User: The target is a C-type lysozyme inhibitor domain-containing protein from Neisseriaceae: MKHIASILLLALGMTAQATYAAPAKDLPLDDTNCIAQPLTVKRGETYHFRNTAGNVVLTIRPVSPDIIVKGPDGKRIALEKGTDIENGDGFSFADLDRKGRYSITFPRAGKVEQLCVNAAG

The starting antibody Fv, with heavy (HC) and light (LC) chains each numbered sequentially, is: VH: QVQLVQSGAEVKKPGSSVKVSCKASGYTDNGLYISWVRQAPGQGLEYLGYIYSSISLINYNEKFKGRVTITADKSTSTAYMELSSLRSEDTAVYYCARPRGGGLRTGGLDVWGQGTMVTVSS VL: DVVMTQSPLSLPVTLGQPASISCRSSQSDLDGDGKTNLNWFQQRPGQSPRRLIYKVSNRDSGVPDRFSGSGSGTDFTLKISRVEAEDVGVYYCMQRLGSSFTFGQGTKLEIK

Co-folded model of the target and the binder:
């Protein structure tokens, strides 16, 4: 079930909230904790997700060294470059080790072919 | 109990290959993240590479330039390190290591295998 | 090309006395939370390495409190407040820069 929170806000009779509780752009993750299809992003666009597991790994393909990931404390989390076992392509990743709300900002418009937030290890 | 158990010692000829196994047990997570480090006799520790199979991540030390191949079999919780075109200077104890939990941000390498002696001699 | 330089390479110490091992990196590295991934390992004779300290100053589980780590930037120190016989071995610093690991040359601690 994808992010019923936006529907739930509407279902709670939110005439006041429609103006003040703008739906965050949640990462459109499916039940595998990945985007179901490529995501087209606009310059400066910010997405959010909540880490409830504690230890997860963010992976982004193709490699995207300039995106900005912030943790629940608002501090930037550095991305690292990985090499894919199967095809040798570069990709970006980060260990995310705290529960809470994270943000991902795309400073440039583009296409994200794959993005996952999966349990570490 | 968290353990890494490696395959036994090997004696190899120059120009051949060796494949060392590292079986992980006692872990509750589904990922297989294994680093490989070697130590020549009387020398220090030298990083070879790592595999983090759950996110399809591979990394090699550039020094070894295609001589090292690291693989994993998740169904047996076993990682492998293969070193090809062996030379006498490849004589070393080969260790596998991994973090007890978490990812790379915790520094890794807090659980070590017992080591595998590889001797390269004619 | 990151180089980790340890000093001294040989460290004879009297039982019960303090010991100090320096590690210098050829370049500074900070992760996204402003902390260096500088680690210390102990290798007792005939054994596999054991991690003592991670992220500069954090002791691993089961490591005695006589071991402490400090430093910043490119200069780091491992201290043993009172050396015991079981502390004999070789000590390595290690830094993870990006996806790669670099070890220092090692410091051999001996009881004199």
């Amino acid at each position: 079930m994808k992010h019923i929170a936006s529907i739930l806000l509407l279902a709670l009779g939110m005439t006041a909230q429609a103006t003040y509780a703008a739906p965050a752009k949640d990462l459109p993750l499916d039940d595998t904790n990945c985007i179901a299809q490529p995501l087209t992003v606009k310059r400066g666009e910010t997405y959010h997700f909540r880490n409830t597991a504690g230890n997860v790994v963010l992976t982004i393909r193709p490699v995207s060294p300039d995106i900005i990931v912030k943790g629940p404390d608002g501090k930037r989390i550095a991305l690292e470059k990985g090499t894919d076992i199967e095809n040798g392509d570069g990709f970006s990743f980060a260990d995310l080790d705290r529960k809470g709300r994270y943000s991902i900002t795309f400073p440039r418009a583009g296409k994200v072919e794959q993005l996952c937030v999966n349990a570490a290890g | 109990q968290v353990q890494l158990v490696q395959s036994g010692a090997e004696v190899k000829k120059p120009g051949s290959s060796v494949k060392v196994s590292c079986k992980a047990s006692g872990y509750t997570d589904n990922g297989l993240y294994i680093s490989w480090v070697r130590q020549a006799p009387g020398q220090g520790l030298e990083y070879l590479g790592y595999i983090y199979s759950s996110i399809s991540l591979i990394n090699y030390n550039e020094k070894f330039k295609g001589r090292v191949t690291i693989t994993a079999d998740k169904s047996t919780s076993t990682a492998y390190m293969e070193l090809s075109s062996l030379r006498s200077e490849d004589t070393a104890v080969y260790y596998c290591a991994r973090p007890r939990g978490g990812g790379l941000r915790t520094g890794g390498l807090d659980v070590w295998g017992q080591g595998t002696m590889v001797t390269v001699s004619s | 090309d990151v180089v980790m330089t340890q000093s001294p390479l040989s460290l004879p110490v009297t039982l019960g006395q303090p010991a100090s091992i320096s590690c210098r990196s050829s370049q500074s590295d900070l992760d996204g939370d402003g902390k260096t991934n500088l680690n210390w390992f102990q290798q007792r004779p005939g054994q596999s390495p054991r991690r003592l300290i991670y992220k500069v100053s954090n002791r691993d589980s089961g490591v005695p409190d006589r071991f402490s780590g400090s430093g910043s930037g490119t200069d780091f120190t491992l201290k043993i407040s009172r050396v015991e016989a079981e502390d004999v071995g070789v000590y390595y610093c290690m830094q993870r820069l990006g996806s790669s690991f670099t070890f220092g040359q090692g410091t051999k601690l001996e009881i004199k």

Advisor: All structures and binding outcomes here are computed predictions, not measurements.

User: For the first trial, summarise how HC Y52F/LC S99T affects binding.

Advisor: Predicted binding is greatly reduced, so the starting design stays. HC Y52 originally rests against target V57, while LC S99 grazes target E80 and K81. The variant cannot be placed reliably, leaving its contacts unknown, and neither mutation can be blamed alone.

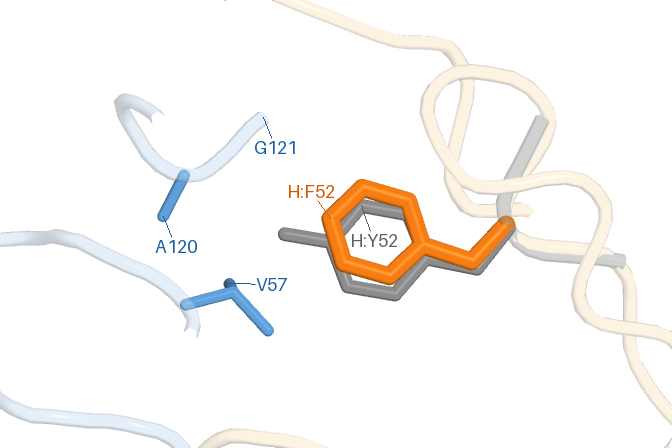
HC Y52F overlaid on the earlier pose near target V57, A120 and G121, with the old side chain gray, the new orange and target residues blue. Dashes in these pictures mark polar contacts in a single prediction; the text counts only contacts that most of the models share.

User: How does HC D29S/I58N fare against the starting design?

Advisor: It fares far worse in the prediction. HC D29 only brushes target G121, whereas HC I58 pairs backbones with target T83 and packs against T83 and I85. Losing that hydrophobic side chain is a plausible cause, but the variant has no dependable pose to check.

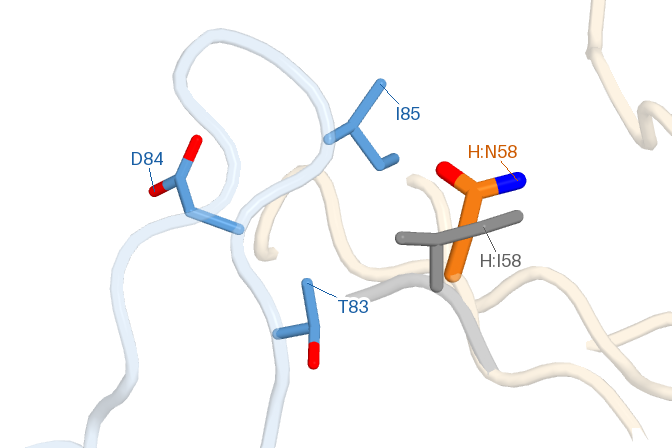
HC I58N overlaid on the earlier pose beside target T83, D84 and I85.

User: Is HC Y52W a stronger binder or a weaker one?

Advisor: Neither; it is predicted to bind about equally and is not kept. Tryptophan retains the contact with target V57, reaches A120 and hydrogen-bonds to its backbone, without evident benefit.

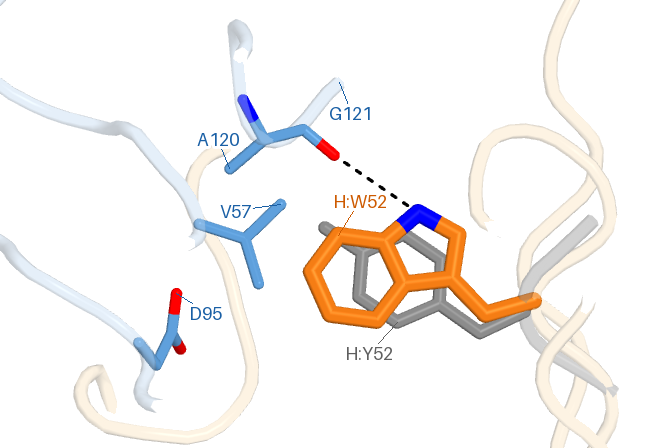
HC Y52W near target V57, D95 and A120.

User: True or false: HC S53T/G103N would boost affinity.

Advisor: True, predicted affinity goes up, making this the current lead. HC position 53 skims target I85 either way. HC G103 hardly reaches target D95, but asparagine lies against it and hydrogen-bonds to target N55. Those contacts may help, though this trial does not separate the mutations.

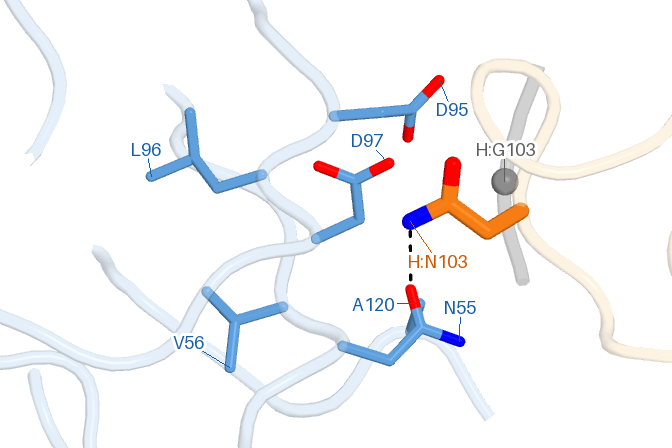
HC G103N near target N55, D95 and D97.

User: What does adding HC I51F/N103K do to binding?

Advisor: Predicted binding is essentially unaltered, so the lead stays. Phenylalanine loses most of HC I51's contact with target I85. Lysine leans on target N55, giving up the hydrogen bond and the D95 contact. Gains elsewhere, including a salt bridge from HC R105 to target E80, may compensate.

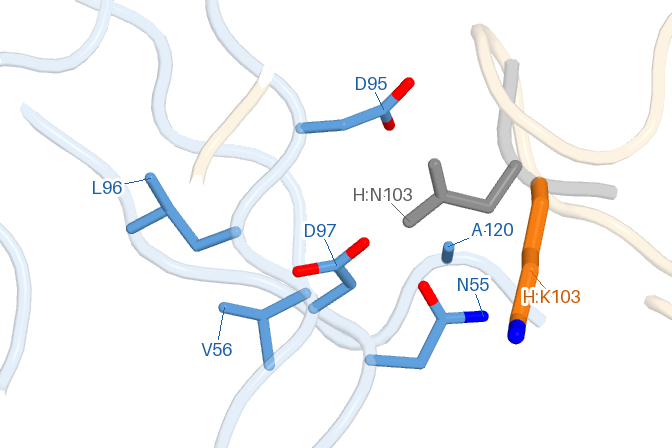
HC N103K near target N55, D95 and D97.

User: How does HC Y52R compare with the current lead?

Advisor: It is predicted to fare better and is carried forward. Tyrosine, in the lead, contacts target V57 and bonds to the A120 backbone. Arginine instead forms a salt bridge with target D95, suggesting that pairing with this acid is worth more than aromatic packing.

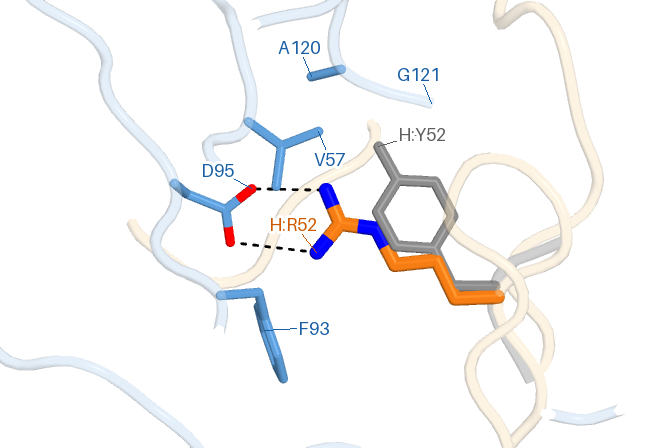
HC Y52R near target V57, F93 and D95.

User: Does reverting with HC N103G make a stronger or weaker binder?

Advisor: Neither; modelled binding is about equivalent, and asparagine stays. Glycine gives up the bond to target N55 and the packing on D95, while HC L104 settles against target D95 and LC D33 gains a salt bridge to target R98. Asparagine therefore seems dispensable in this background.

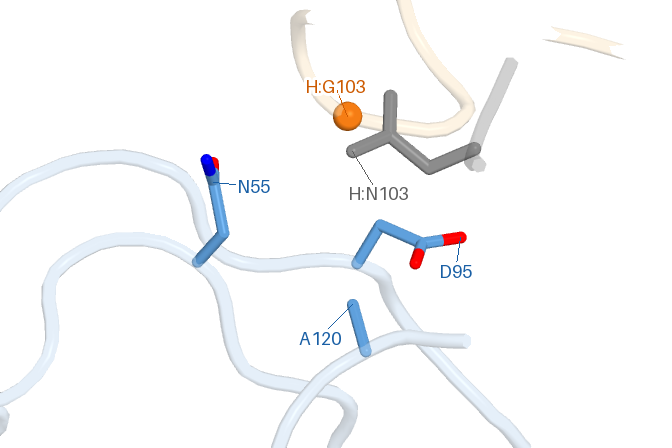
HC N103G near target N55, D95 and A120.

User: True or false: HC G102I/L104M would raise affinity.

Advisor: True, computed affinity rises, and this becomes the current lead. HC G102 has only glancing contact with target A120 and G121, as does HC L104 with target D95. Now isoleucine lies against target N55, and methionine against D95 and G121. HC N103 also shifts its hydrogen bond from target N55 to D97. The loop seems to fit more closely, though the credit belongs to the pair.

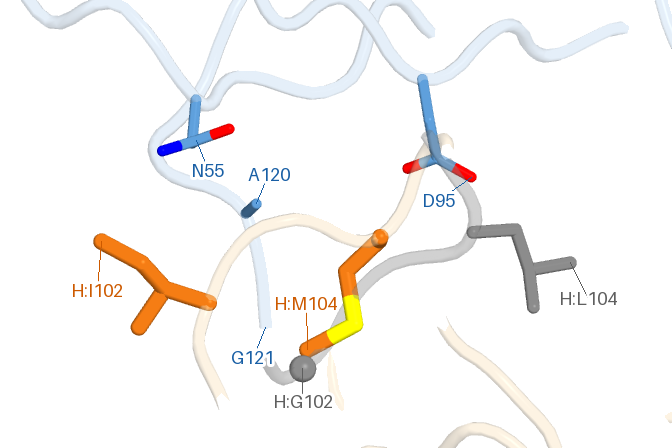
HC G102I/L104M near target N55, D95 and G121, with the old binder overlaid on the new pose.

User: Summarise the effect of HC I55L/LC D33N.

Advisor: Predicted binding is sharply reduced. HC I55 nestles against target V57, T59 and F93, and its backbone bonds to target R61; leucine keeps only V57. LC position 33 grazes target K75 either way. This suggests that isoleucine's branching suits the strand surface, although the mutation is not tested alone.

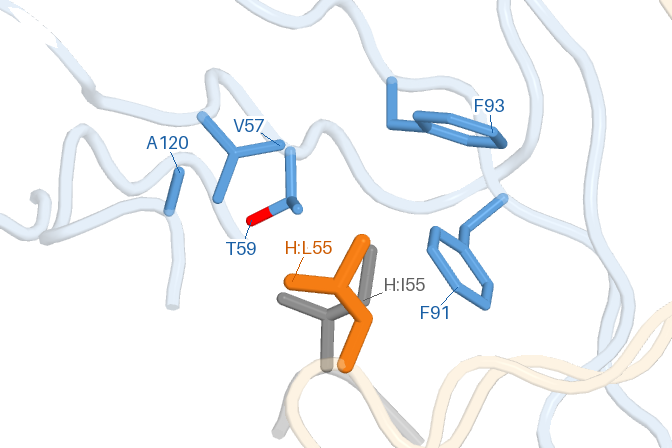
HC I55L near target V57, T59 and F93.

User: How does HC R52W fare against the current lead?

Advisor: Far worse, by prediction. Tryptophan contacts target V57 and A120 but forfeits arginine's salt bridge to D95 and its bond to the G121 backbone. Since tryptophan only matches tyrosine earlier, both trials fit a preference for positive charge here.

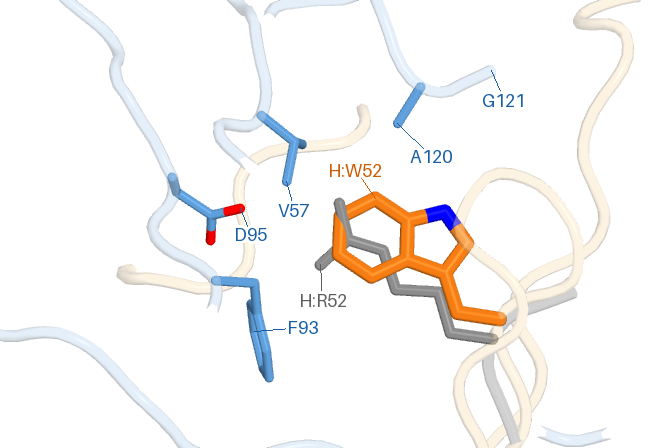
HC R52W near target V57, D95, A120 and G121.

User: Is HC S54D stronger or weaker than the lead?

Advisor: A weaker binder, as modelled. Both residues touch target G121 and bond to its backbone, but the hydrogen bonds from HC R52 to target G121 and HC I55 to target R61 disappear. G121 ends the target chain, so its carboxylate may repel aspartate.

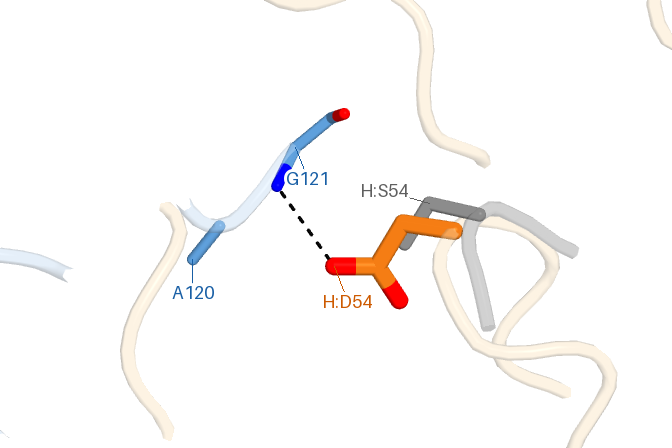
HC S54D beside target A120 and G121.

User: True or false: HC I55E/LC S99H would improve affinity.

Advisor: False; expected affinity falls steeply, and no reliable pose emerges. In the lead, HC I55 covers target V57, T59 and F93, and LC S99 bonds to the target K81 backbone. A charge on that largely nonpolar patch is probably costly, though the bulkier histidine may contribute.

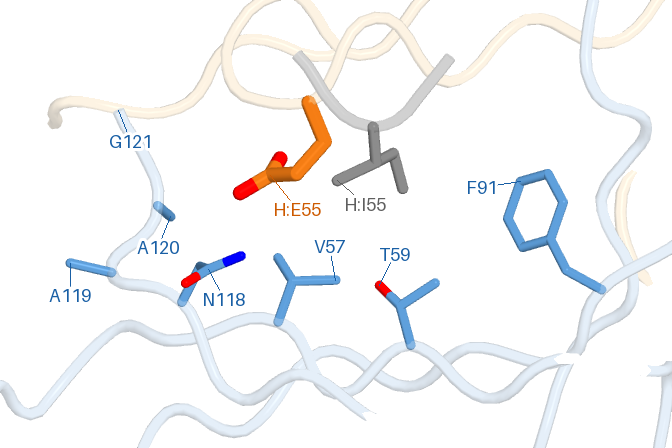
HC I55E near target V57, T59 and F91.

User: What is the binding consequence of HC I58N/M104H?

Advisor: Greatly reduced binding is predicted. Asparagine keeps the backbone pairing with target T83 and the I85 contact, but loses packing on T83. Histidine trades methionine's packing for hydrogen bonds to target E80 and D95. Both variants carrying HC I58N do badly, which casts suspicion on it without isolating it.

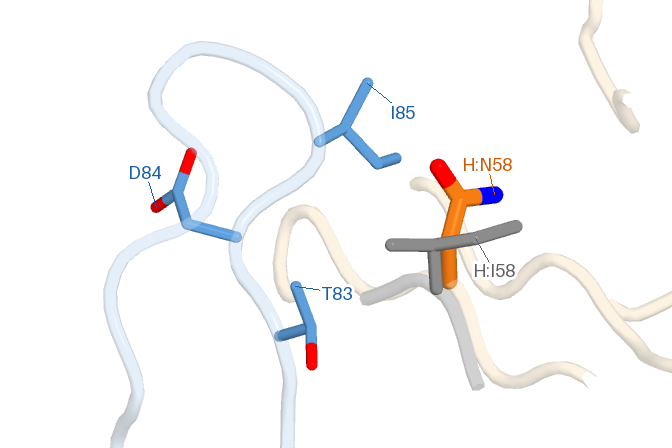
HC I58N beside target T83, D84 and I85.

User: How does LC G32A compare with the current lead?

Advisor: It fares about equally in the prediction and is not adopted. The backbone bond with target R76 persists, and LC D31 gains a bond to the target A78 backbone. The added methyl appears to be tolerated.

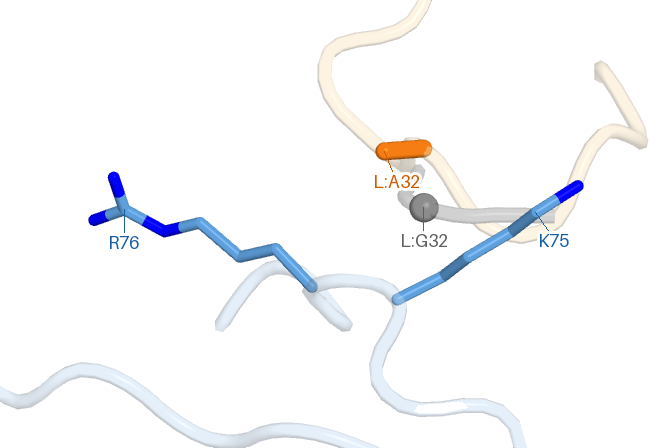
LC G32A beside target K75 and R76.

User: Which describes HC S56N/I58V, stronger or weaker?

Advisor: Much weaker, as predicted. Asparagine preserves the backbone pairing with target I85 but loses serine's side-chain bonds to D84 and the I85 backbone. Valine keeps isoleucine's contacts with target T83 and I85, so the missing hydroxyl is the likelier cause.

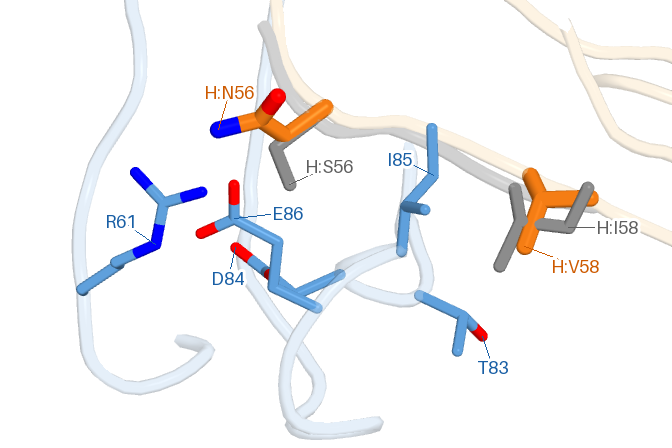
HC S56N/I58V near target T83, D84 and I85.

User: Which design is best overall, and what does this target want?

Advisor: The best carries HC Y52R/S53T/G102I/G103N/L104M and is predicted to bind far better than the start, with a confidently modelled interface: VH: QVQLVQSGAEVKKPGSSVKVSCKASGYTDNGLYISWVRQAPGQGLEYLGYIRTSISLINYNEKFKGRVTITADKSTSTAYMELSSLRSEDTAVYYCARPRGINMRTGGLDVWGQGTMVTVSS VL: DVVMTQSPLSLPVTLGQPASISCRSSQSDLDGDGKTNLNWFQQRPGQSPRRLIYKVSNRDSGVPDRFSGSGSGTDFTLKISRVEAEDVGVYYCMQRLGSSFTFGQGTKLEIK

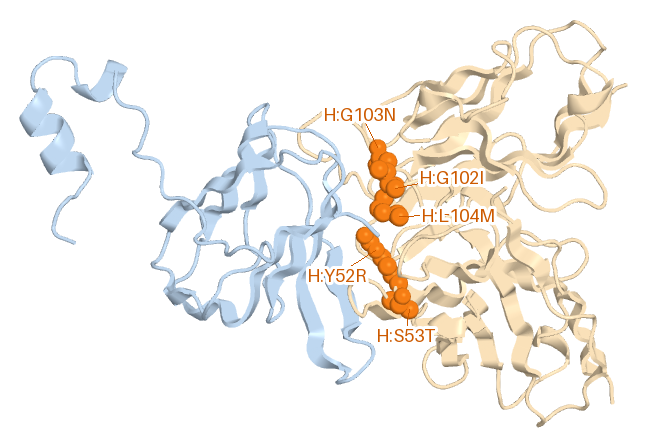
The final complex, with the target pale blue, the binder pale orange and mutated side chains as orange spheres.

The predictions favor an interface built on CDR-H2, whose backbone pairs with target T83 and I85. They prefer arginine at HC 52 for target D95, a small hydroxyl at HC 56 for target D84, and isoleucines at HC 55 and 58 for packing. HC L57 against target F91 and F93, and LC R96 paired with target E80, also sit in the interface but are never varied. In CDR-H3, HC I102 and M104 together are favored for packing around target N55 and D95, while HC 103 is more permissive.

The predictions argue against returning HC 52 to an aromatic or placing aspartate at HC 54. Less certainly, because the evidence comes from paired mutations, they disfavor reshaping or charging HC 55 and putting asparagine at HC 56 or 58.